Student: The target is a bacterial Pleckstrin homology domain-containing protein from Actinomycetota: MFADVVITETLVTIRFSRYDKFLNASKRDISFRRDQLISLDLGPELVRECRGMRAPGTYGFGVIAGTYRQRHGVKHFWNVRKKLADYTIRFNLLGNEFDSIVVQVGDPKAISESLGRHSVSQ

The starting design is a 79-residue minibinder: QIKKEDIIGKIKGNIPQVDENGEEVFIKLLKTFYRDKNGEIRVNYEILNAKSVSEKAKEEIEKQTELRLELFQDYMAEQ

In silico complex, binder last:
């Protein structure tokens, strides 16, 4: 239900349960390099911001899971439950397969702090 | 014929396609996961909102259905 985020010096890997992989129709965990990260967004409002055409994935019964496609090859990855809206984090990316990844984690602020320690602001 | 007691789960899916007017529409699917007489996990799909589909759409339906089956089998093996 919550994704597991593994952060190294160069890489962020988001691991999903097998059931969540079934819902998002993806065999793989998702990775991005830390230098691909443009910004982070946190908060419950994110669950209402899903845009694009889902292919593949699952939508319904409070689940938003899968790949969402927009024009010009723009892709977003979603794995959220509306009931867990407060735990939602969005990674905004450049040069990755996905332009954003939206997931839910047990402590979004801790993830944000871990990734912000490299002087992203100020 | 899939017996009710052999059904393990159902899920809805969507496949995009373009209709005769050039408008984007979705092929809506119901996928039913069940155990066959040998105990193997299988999937059947039913198209809910169209009588027929293009060959390209059929290929995408089959590809996505096979992937979903593999993922479901993975999940069930973890249980």
């Amino acid at each position: 239900m919550f994704a597991d985020v593994v952060i190294t010096e160069t890489l962020v890997t988001i691991r999903f349960s097998r059931y969540d992989k079934f819902l998002n129709a993806s065999k793989r965990d998702i990775s991005f390099r830390r230098d691909q990260l443009i910004s982070l967004d946190l908060g419950p409002e994110l669950v209402r911001e899903c845009r694009g055409m889902r292919a593949p994935g699952t939508y319904g019964f409070g689940v938003i899971a899968g790949t969402y496609r927009q024009r010009h090859g723009v892709k977003h990855f979603w794995n959220v439950r509306k009931k867990l809206a407060d735990y939602t984090i969005r990674f905004n990316l450049l040069g990755n397969e996905f332009d954003s990844i939206v997931v839910q984690v047990g402590d979004p602020k801790a993830i944000s702090e871990s990734l912000g320690r490299h002087s992203v602001s100020q | 014929q899939i017996k009710k007691e052999d059904i393990i789960g159902k899920i809805k899916g969507n496949i995009p396609q373009v209709d005769e007017n050039g408008e984007e529409v979705f092929i809506k699917l119901l996928k039913t996961f069940y155990r066959d007489k040998n105990g193997e996990i299988r999937v059947n799909y039913e198209i809910l909102n169209a009588k027929s589909v293009s060959e390209k759409a059929k290929e995408e339906i089959e590809k996505q259905t096979e992937l979903r089956l593999e993922l479901f089998q993975d999940y069930m093996a973890e249980q």

How does it sit on the target?

Tutor: The binder's helix lies against target residues from Arg18 to Lys27, with binder Arg68 reaching across to target Gly57 and Thr58. Two binder strands add contacts with target Phe22, Met53 and Thr58. All structures and binding effects here come from computation, not measurement.

Student: Round one makes Asn14→Gln and Phe26→Asp in the strands. Asn14 grazes target Arg54, and Phe26 rests on target Met53. Is this a downgrade?

Tutor: No, a predicted upgrade, and both mutations carry forward. Gln14 settles against target Arg54, while Asp26 hardly reaches target Met53, and binder Arg68 now also presses on target Gly57. Glutamine's extra reach may help, but neither mutation can be credited alone.

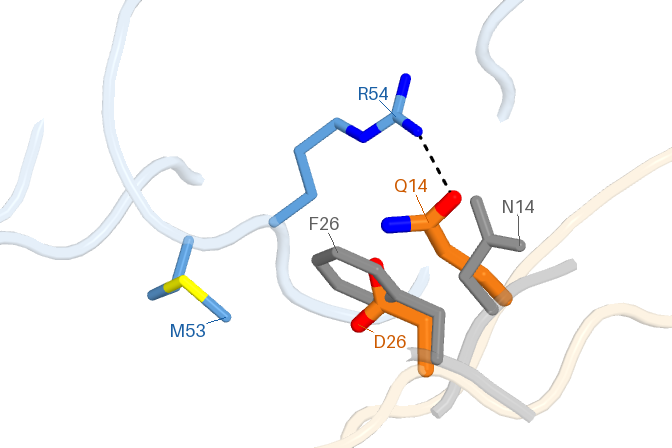
Asn14→Gln and Phe26→Asp beside target Met53 and Arg54, with old side chains gray, new ones orange and target residues blue. In every panel, a dashed line is a polar contact in that particular model; some don't hold up in repeat predictions, and the text doesn't count them.

Student: Helix residue Leu67 lies against target Lys27. Would you expect Leu67→Phe to loosen the hold?

Tutor: No, it is predicted to tighten it, giving the best design so far. Phe67 still meets target Lys27, and binder Lys12 and Leu30 gain contact with target Gly60 and Phe61, respectively. A broad ring may cover the lysine's hydrocarbon stem better.

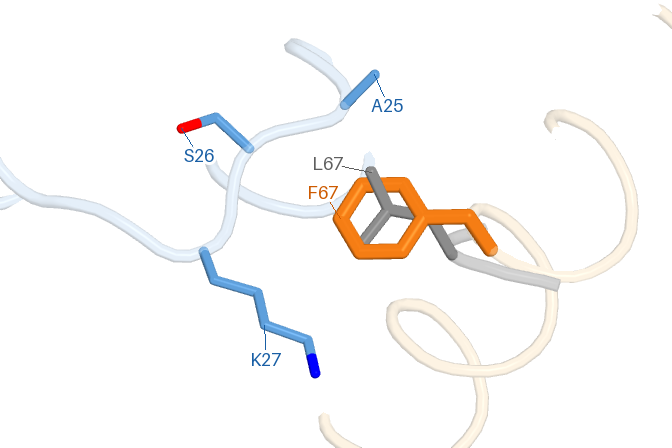
Leu67→Phe with target Ala25, Ser26 and Lys27.

Student: Lys12, in the first strand, hydrogen-bonds backbone to backbone with target Tyr59 and touches target Gly60 and Phe61. Would Lys12→Ser be a step backward?

Tutor: Yes, predicted binding worsens greatly. No reliable bound arrangement emerges. Serine could make the same backbone bond, so the long side chain's packing may be what is missed.

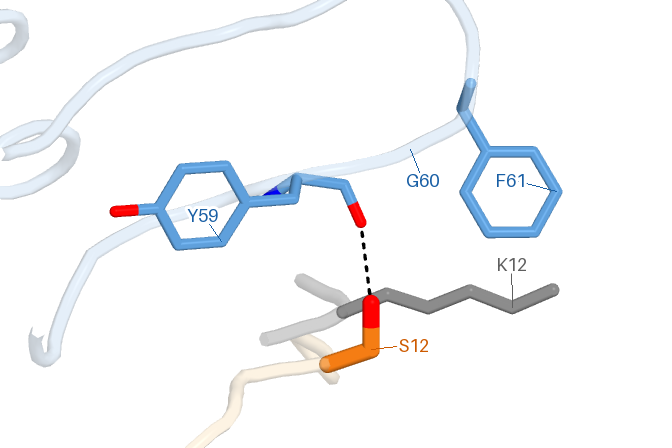
Lys12→Ser near target Tyr59, Gly60 and Phe61.

Student: On the helix, Arg68 hydrogen-bonds to target Thr58 and the backbones of target Phe22 and Gly57, also leaning on those last two. Does Arg68→Gln sacrifice binding strength?

Tutor: Yes, much of the predicted strength goes. The binder's placement becomes uncertain. Glutamine is shorter and neutral, and probably cannot bridge these sites as arginine's guanidinium group does.

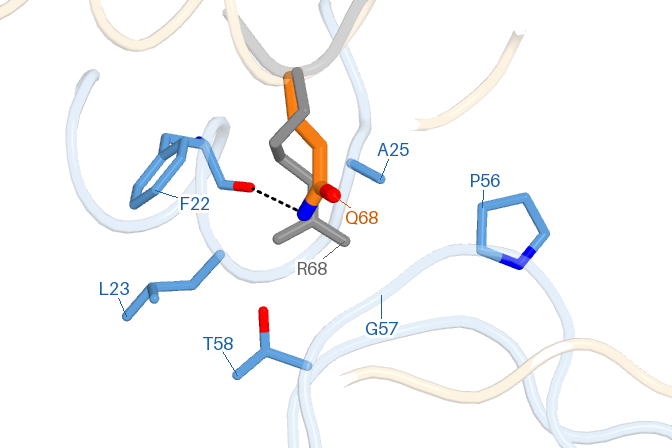
Arg68→Gln among target Phe22, Gly57 and Thr58.

Student: Gln14 hydrogen-bonds to target Arg54 and lies against it and target Tyr59, while Phe67 covers target Lys27. Your verdict on Gln14→Phe with Phe67→Leu: tighter, looser or the same?

Tutor: Looser, as modelled. Both positions keep their neighbors, but the hydrogen bond disappears. Binder Lys12 and Leu30 lose target Gly60 and Phe61, though binder Leu71 regains target Lys21. Undoing round two probably contributes, leaving Phe14's own effect unclear.

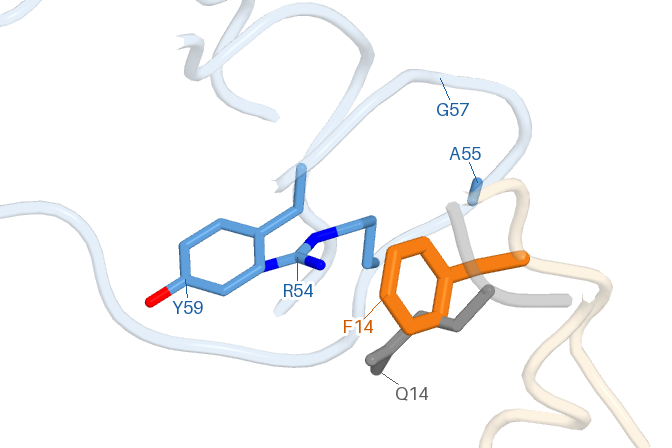
Gln14→Phe beside target Arg54 and Tyr59.

Student: Helix residue Leu71 nestles among target Phe22, Ala25, Ser26 and Lys27. Should Leu71→Phe be considered a downgrade from the best design so far?

Tutor: Yes, a large predicted downgrade. The complex has no dependable geometry, perhaps because a rigid ring is too bulky for the hollow that leucine fills.

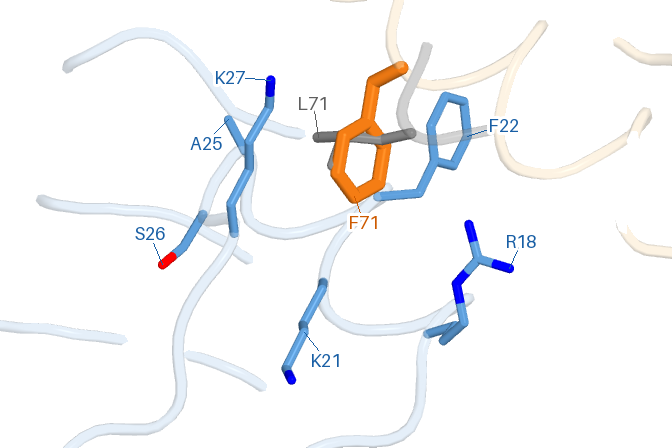
Leu71→Phe amid target Phe22, Ala25, Ser26 and Lys27.

Student: Strand residue Ile11 touches target Phe22 and Thr58, and helix residue Glu70 forms a salt bridge with target Lys27. Would Ile11→Met with Glu70→Asp loosen the hold?

Tutor: Yes, the computed hold loosens sharply. No trustworthy contacts can be read. Flexible methionine may fit less snugly, or shorter aspartate may miss the lysine, but this round cannot separate them.

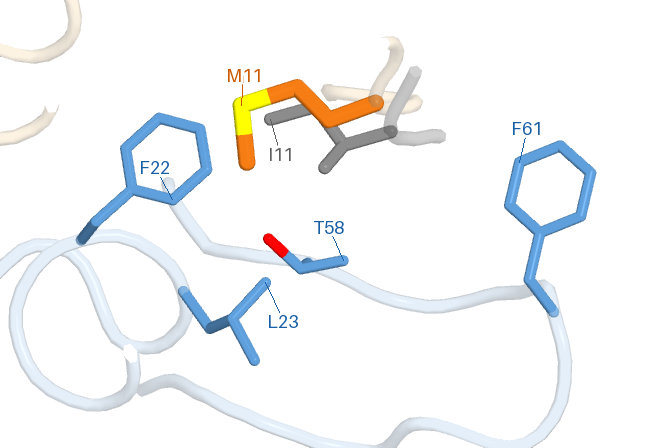
Ile11→Met with target Phe22, Thr58 and Phe61.

Student: Phe72, on the helix, meets target Phe22. Would Phe72→Tyr set the binder back?

Tutor: Yes, binding is expected to worsen. Tyr72 keeps that contact, while binder Lys12 loses target Gly60. The added hydroxyl may be unwelcome in nonpolar surroundings, though the contacts don't establish why.

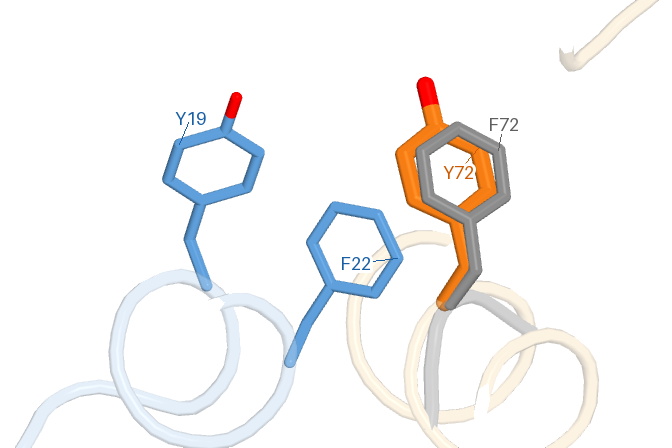
Phe72→Tyr near target Tyr19 and Phe22.

Student: Back to Arg68, with its hydrogen bonds to target Phe22, Gly57 and Thr58. Does Arg68→Trp cost binding strength?

Tutor: Yes, a great deal in the prediction. The variant finds no convincing seat. Taken with glutamine, this suggests the site needs arginine's reach and hydrogen-bond donors, which bulk cannot replace.

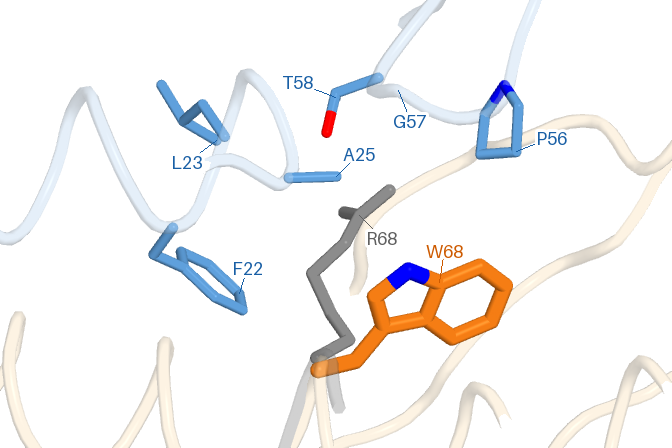
Arg68→Trp laid onto the earlier design's pose, beside target Phe22, Gly57 and Thr58.

Student: Phe33, in the second strand, also rests against target Phe22. Is Phe33→Met tighter, looser or the same?

Tutor: Far looser, by prediction. Where the binder sits is unresolved. Methionine is hydrophobic too, so the ring's shape probably matters, whether for meeting the target or supporting the binder's fold.

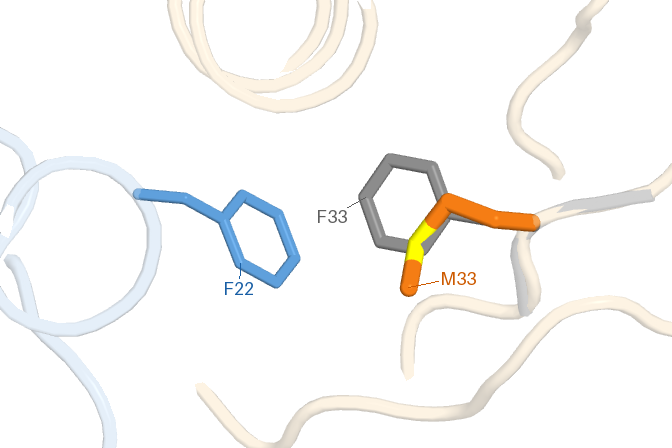
Phe33→Met overlaid on the earlier design's pose, with target Phe22.

Student: Tyr75, late in the helix, lies against target Arg18 and Tyr19. Is Tyr75→Leu a downgrade?

Tutor: Yes, a steep one in the modelling. No credible docking remains. Arginine and tyrosine both offer flat surfaces, which an aromatic ring plausibly matches better than leucine.

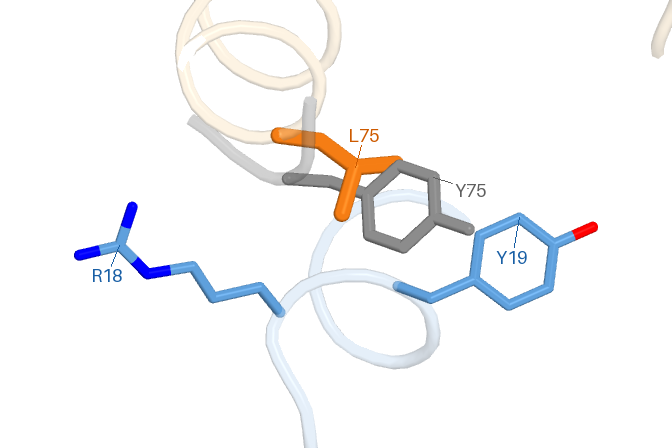
Tyr75→Leu beside target Arg18 and Tyr19.

Student: Near the helix's end, Glu78 touches target Arg18. Would you expect Glu78→Gln to weaken the grip?

Tutor: No, the predicted grip is about unchanged, and the best design so far keeps Glu78. Gln78 makes the same contact, suggesting that the negative charge adds little here.

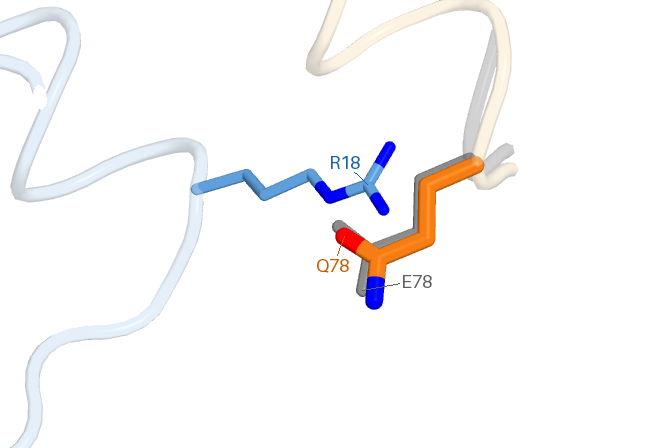
Glu78→Gln next to target Arg18.

Student: Phe67 covers target Lys27, and helix residue Asp74 has a backbone hydrogen bond with target Arg18. Would Phe67→Leu plus Asp74→Pro be a step backward?

Tutor: Yes, computed binding is much worse. The bound structure is too uncertain to interpret. Leucine has already fared worse at 67, and proline, lacking a backbone amide hydrogen, may also disrupt the helix.

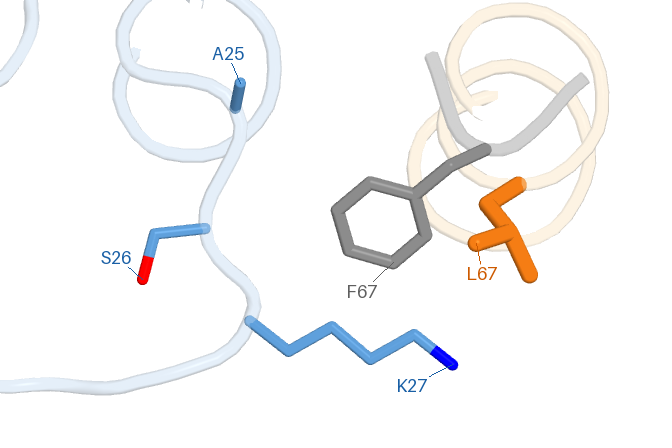
Phe67→Leu placed on the earlier design's pose, with target Ala25, Ser26 and Lys27.

Student: At that same contact with target Lys27, does Phe67→Val alone sacrifice strength?

Tutor: Yes, predicted strength falls heavily. Val67 only brushes target Ala25. Binder Ile11, Lys12 and Leu30 lose target Thr58, Gly60 and Phe61, respectively. New packing of binder Lys12 and Lys28 against target Tyr59, and binder Glu70 against target Lys27, doesn't compensate. Phenylalanine over leucine over valine suggests that size and reach count.

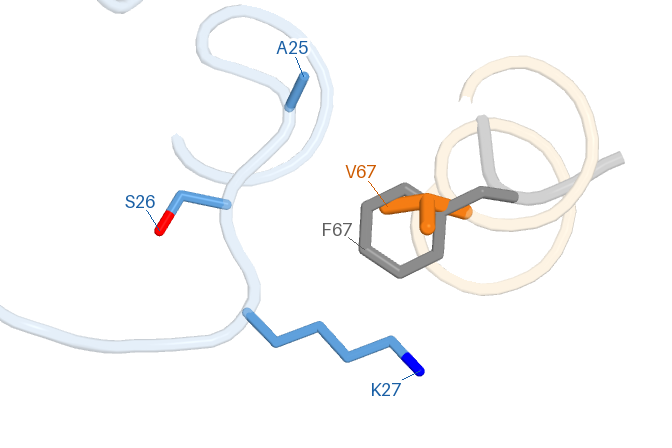
Phe67→Val near target Ala25, Ser26 and Lys27.

Student: Gly9, in the first strand, has no lasting contact with the target. What is the verdict on Gly9→Val?

Tutor: Much tighter, as computed, and it becomes the best design so far. Val9 joins the cluster around target Phe22. It probably fills empty space, and its branched side chain may also steady the strand.

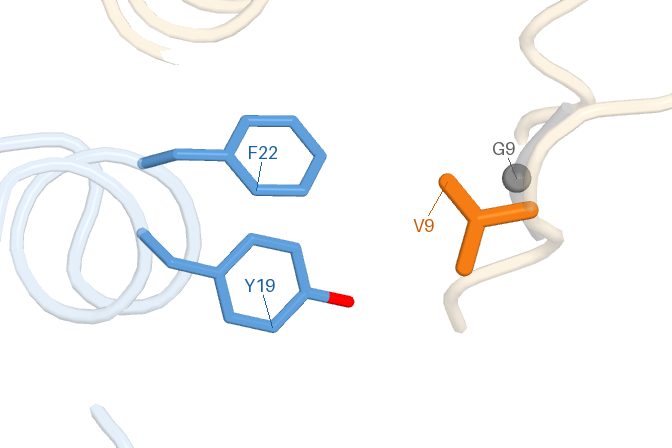
Gly9→Val beside target Tyr19 and Phe22.

Student: Lys12 pairs with target Tyr59's backbone and touches target Gly60 and Phe61. Arg68 now contacts target Phe22 and Ala25 and hydrogen-bonds to target Gly57 and Thr58. Is Lys12→Leu with Arg68→Gln a downgrade?

Tutor: Yes, a major predicted downgrade. Leu12 keeps lysine's contacts and adds packing against target Tyr59, which binder Gln14 loses. Gln68 touches target Phe22 and bonds to its backbone, but gives up target Ala25, Gly57 and Thr58. Given round four, Gln68 is the likelier cause, and Leu12's own effect is unknown.

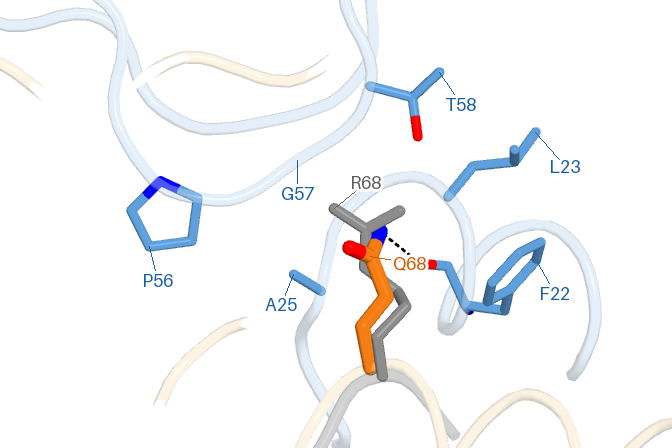
Arg68→Gln with target Phe22, Ala25, Gly57 and Thr58.

Student: Which design comes out best overall?

Tutor: The one carrying Gly9→Val, Asn14→Gln, Phe26→Asp and Leu67→Phe, which has a confidently modelled interface and is predicted to bind far better than the start: QIKKEDIIVKIKGQIPQVDENGEEVDIKLLKTFYRDKNGEIRVNYEILNAKSVSEKAKEEIEKQTEFRLELFQDYMAEQ

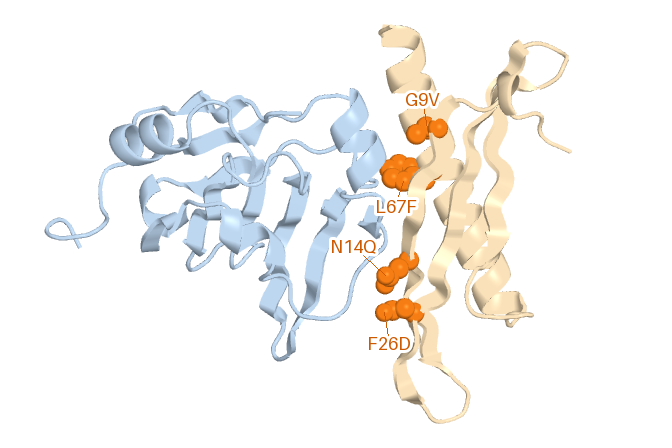
The whole final complex, with the target pale blue, the binder pale orange and side chains that differ from the start as orange spheres.

Student: So what does this target want from a binder?

Tutor: The predictions favor a close-fitting hydrophobic cluster around target Phe22, with branched side chains at binder Val9, Ile11 and Leu71 and rings at Phe33 and Phe72. They favor arginine at 68 for hydrogen bonds to target Gly57 and Thr58, phenylalanine at 67 against target Lys27, and tyrosine at 75 against target Arg18 and Tyr19. A long side chain seems preferred at 12, where the backbone pairs with target Tyr59. Binder Gln14 bonds to target Arg54, though its separate benefit is unproven, and the charge at binder position 78 looks optional.

The predictions argue against shrinking binder positions 12 or 67, replacing Arg68, removing the rings at 33 or 75, enlarging 71 or adding a hydroxyl at 72. Proline in the helix and the pairing of Met11 with Asp70 also look risky, although that evidence comes only from combined mutations.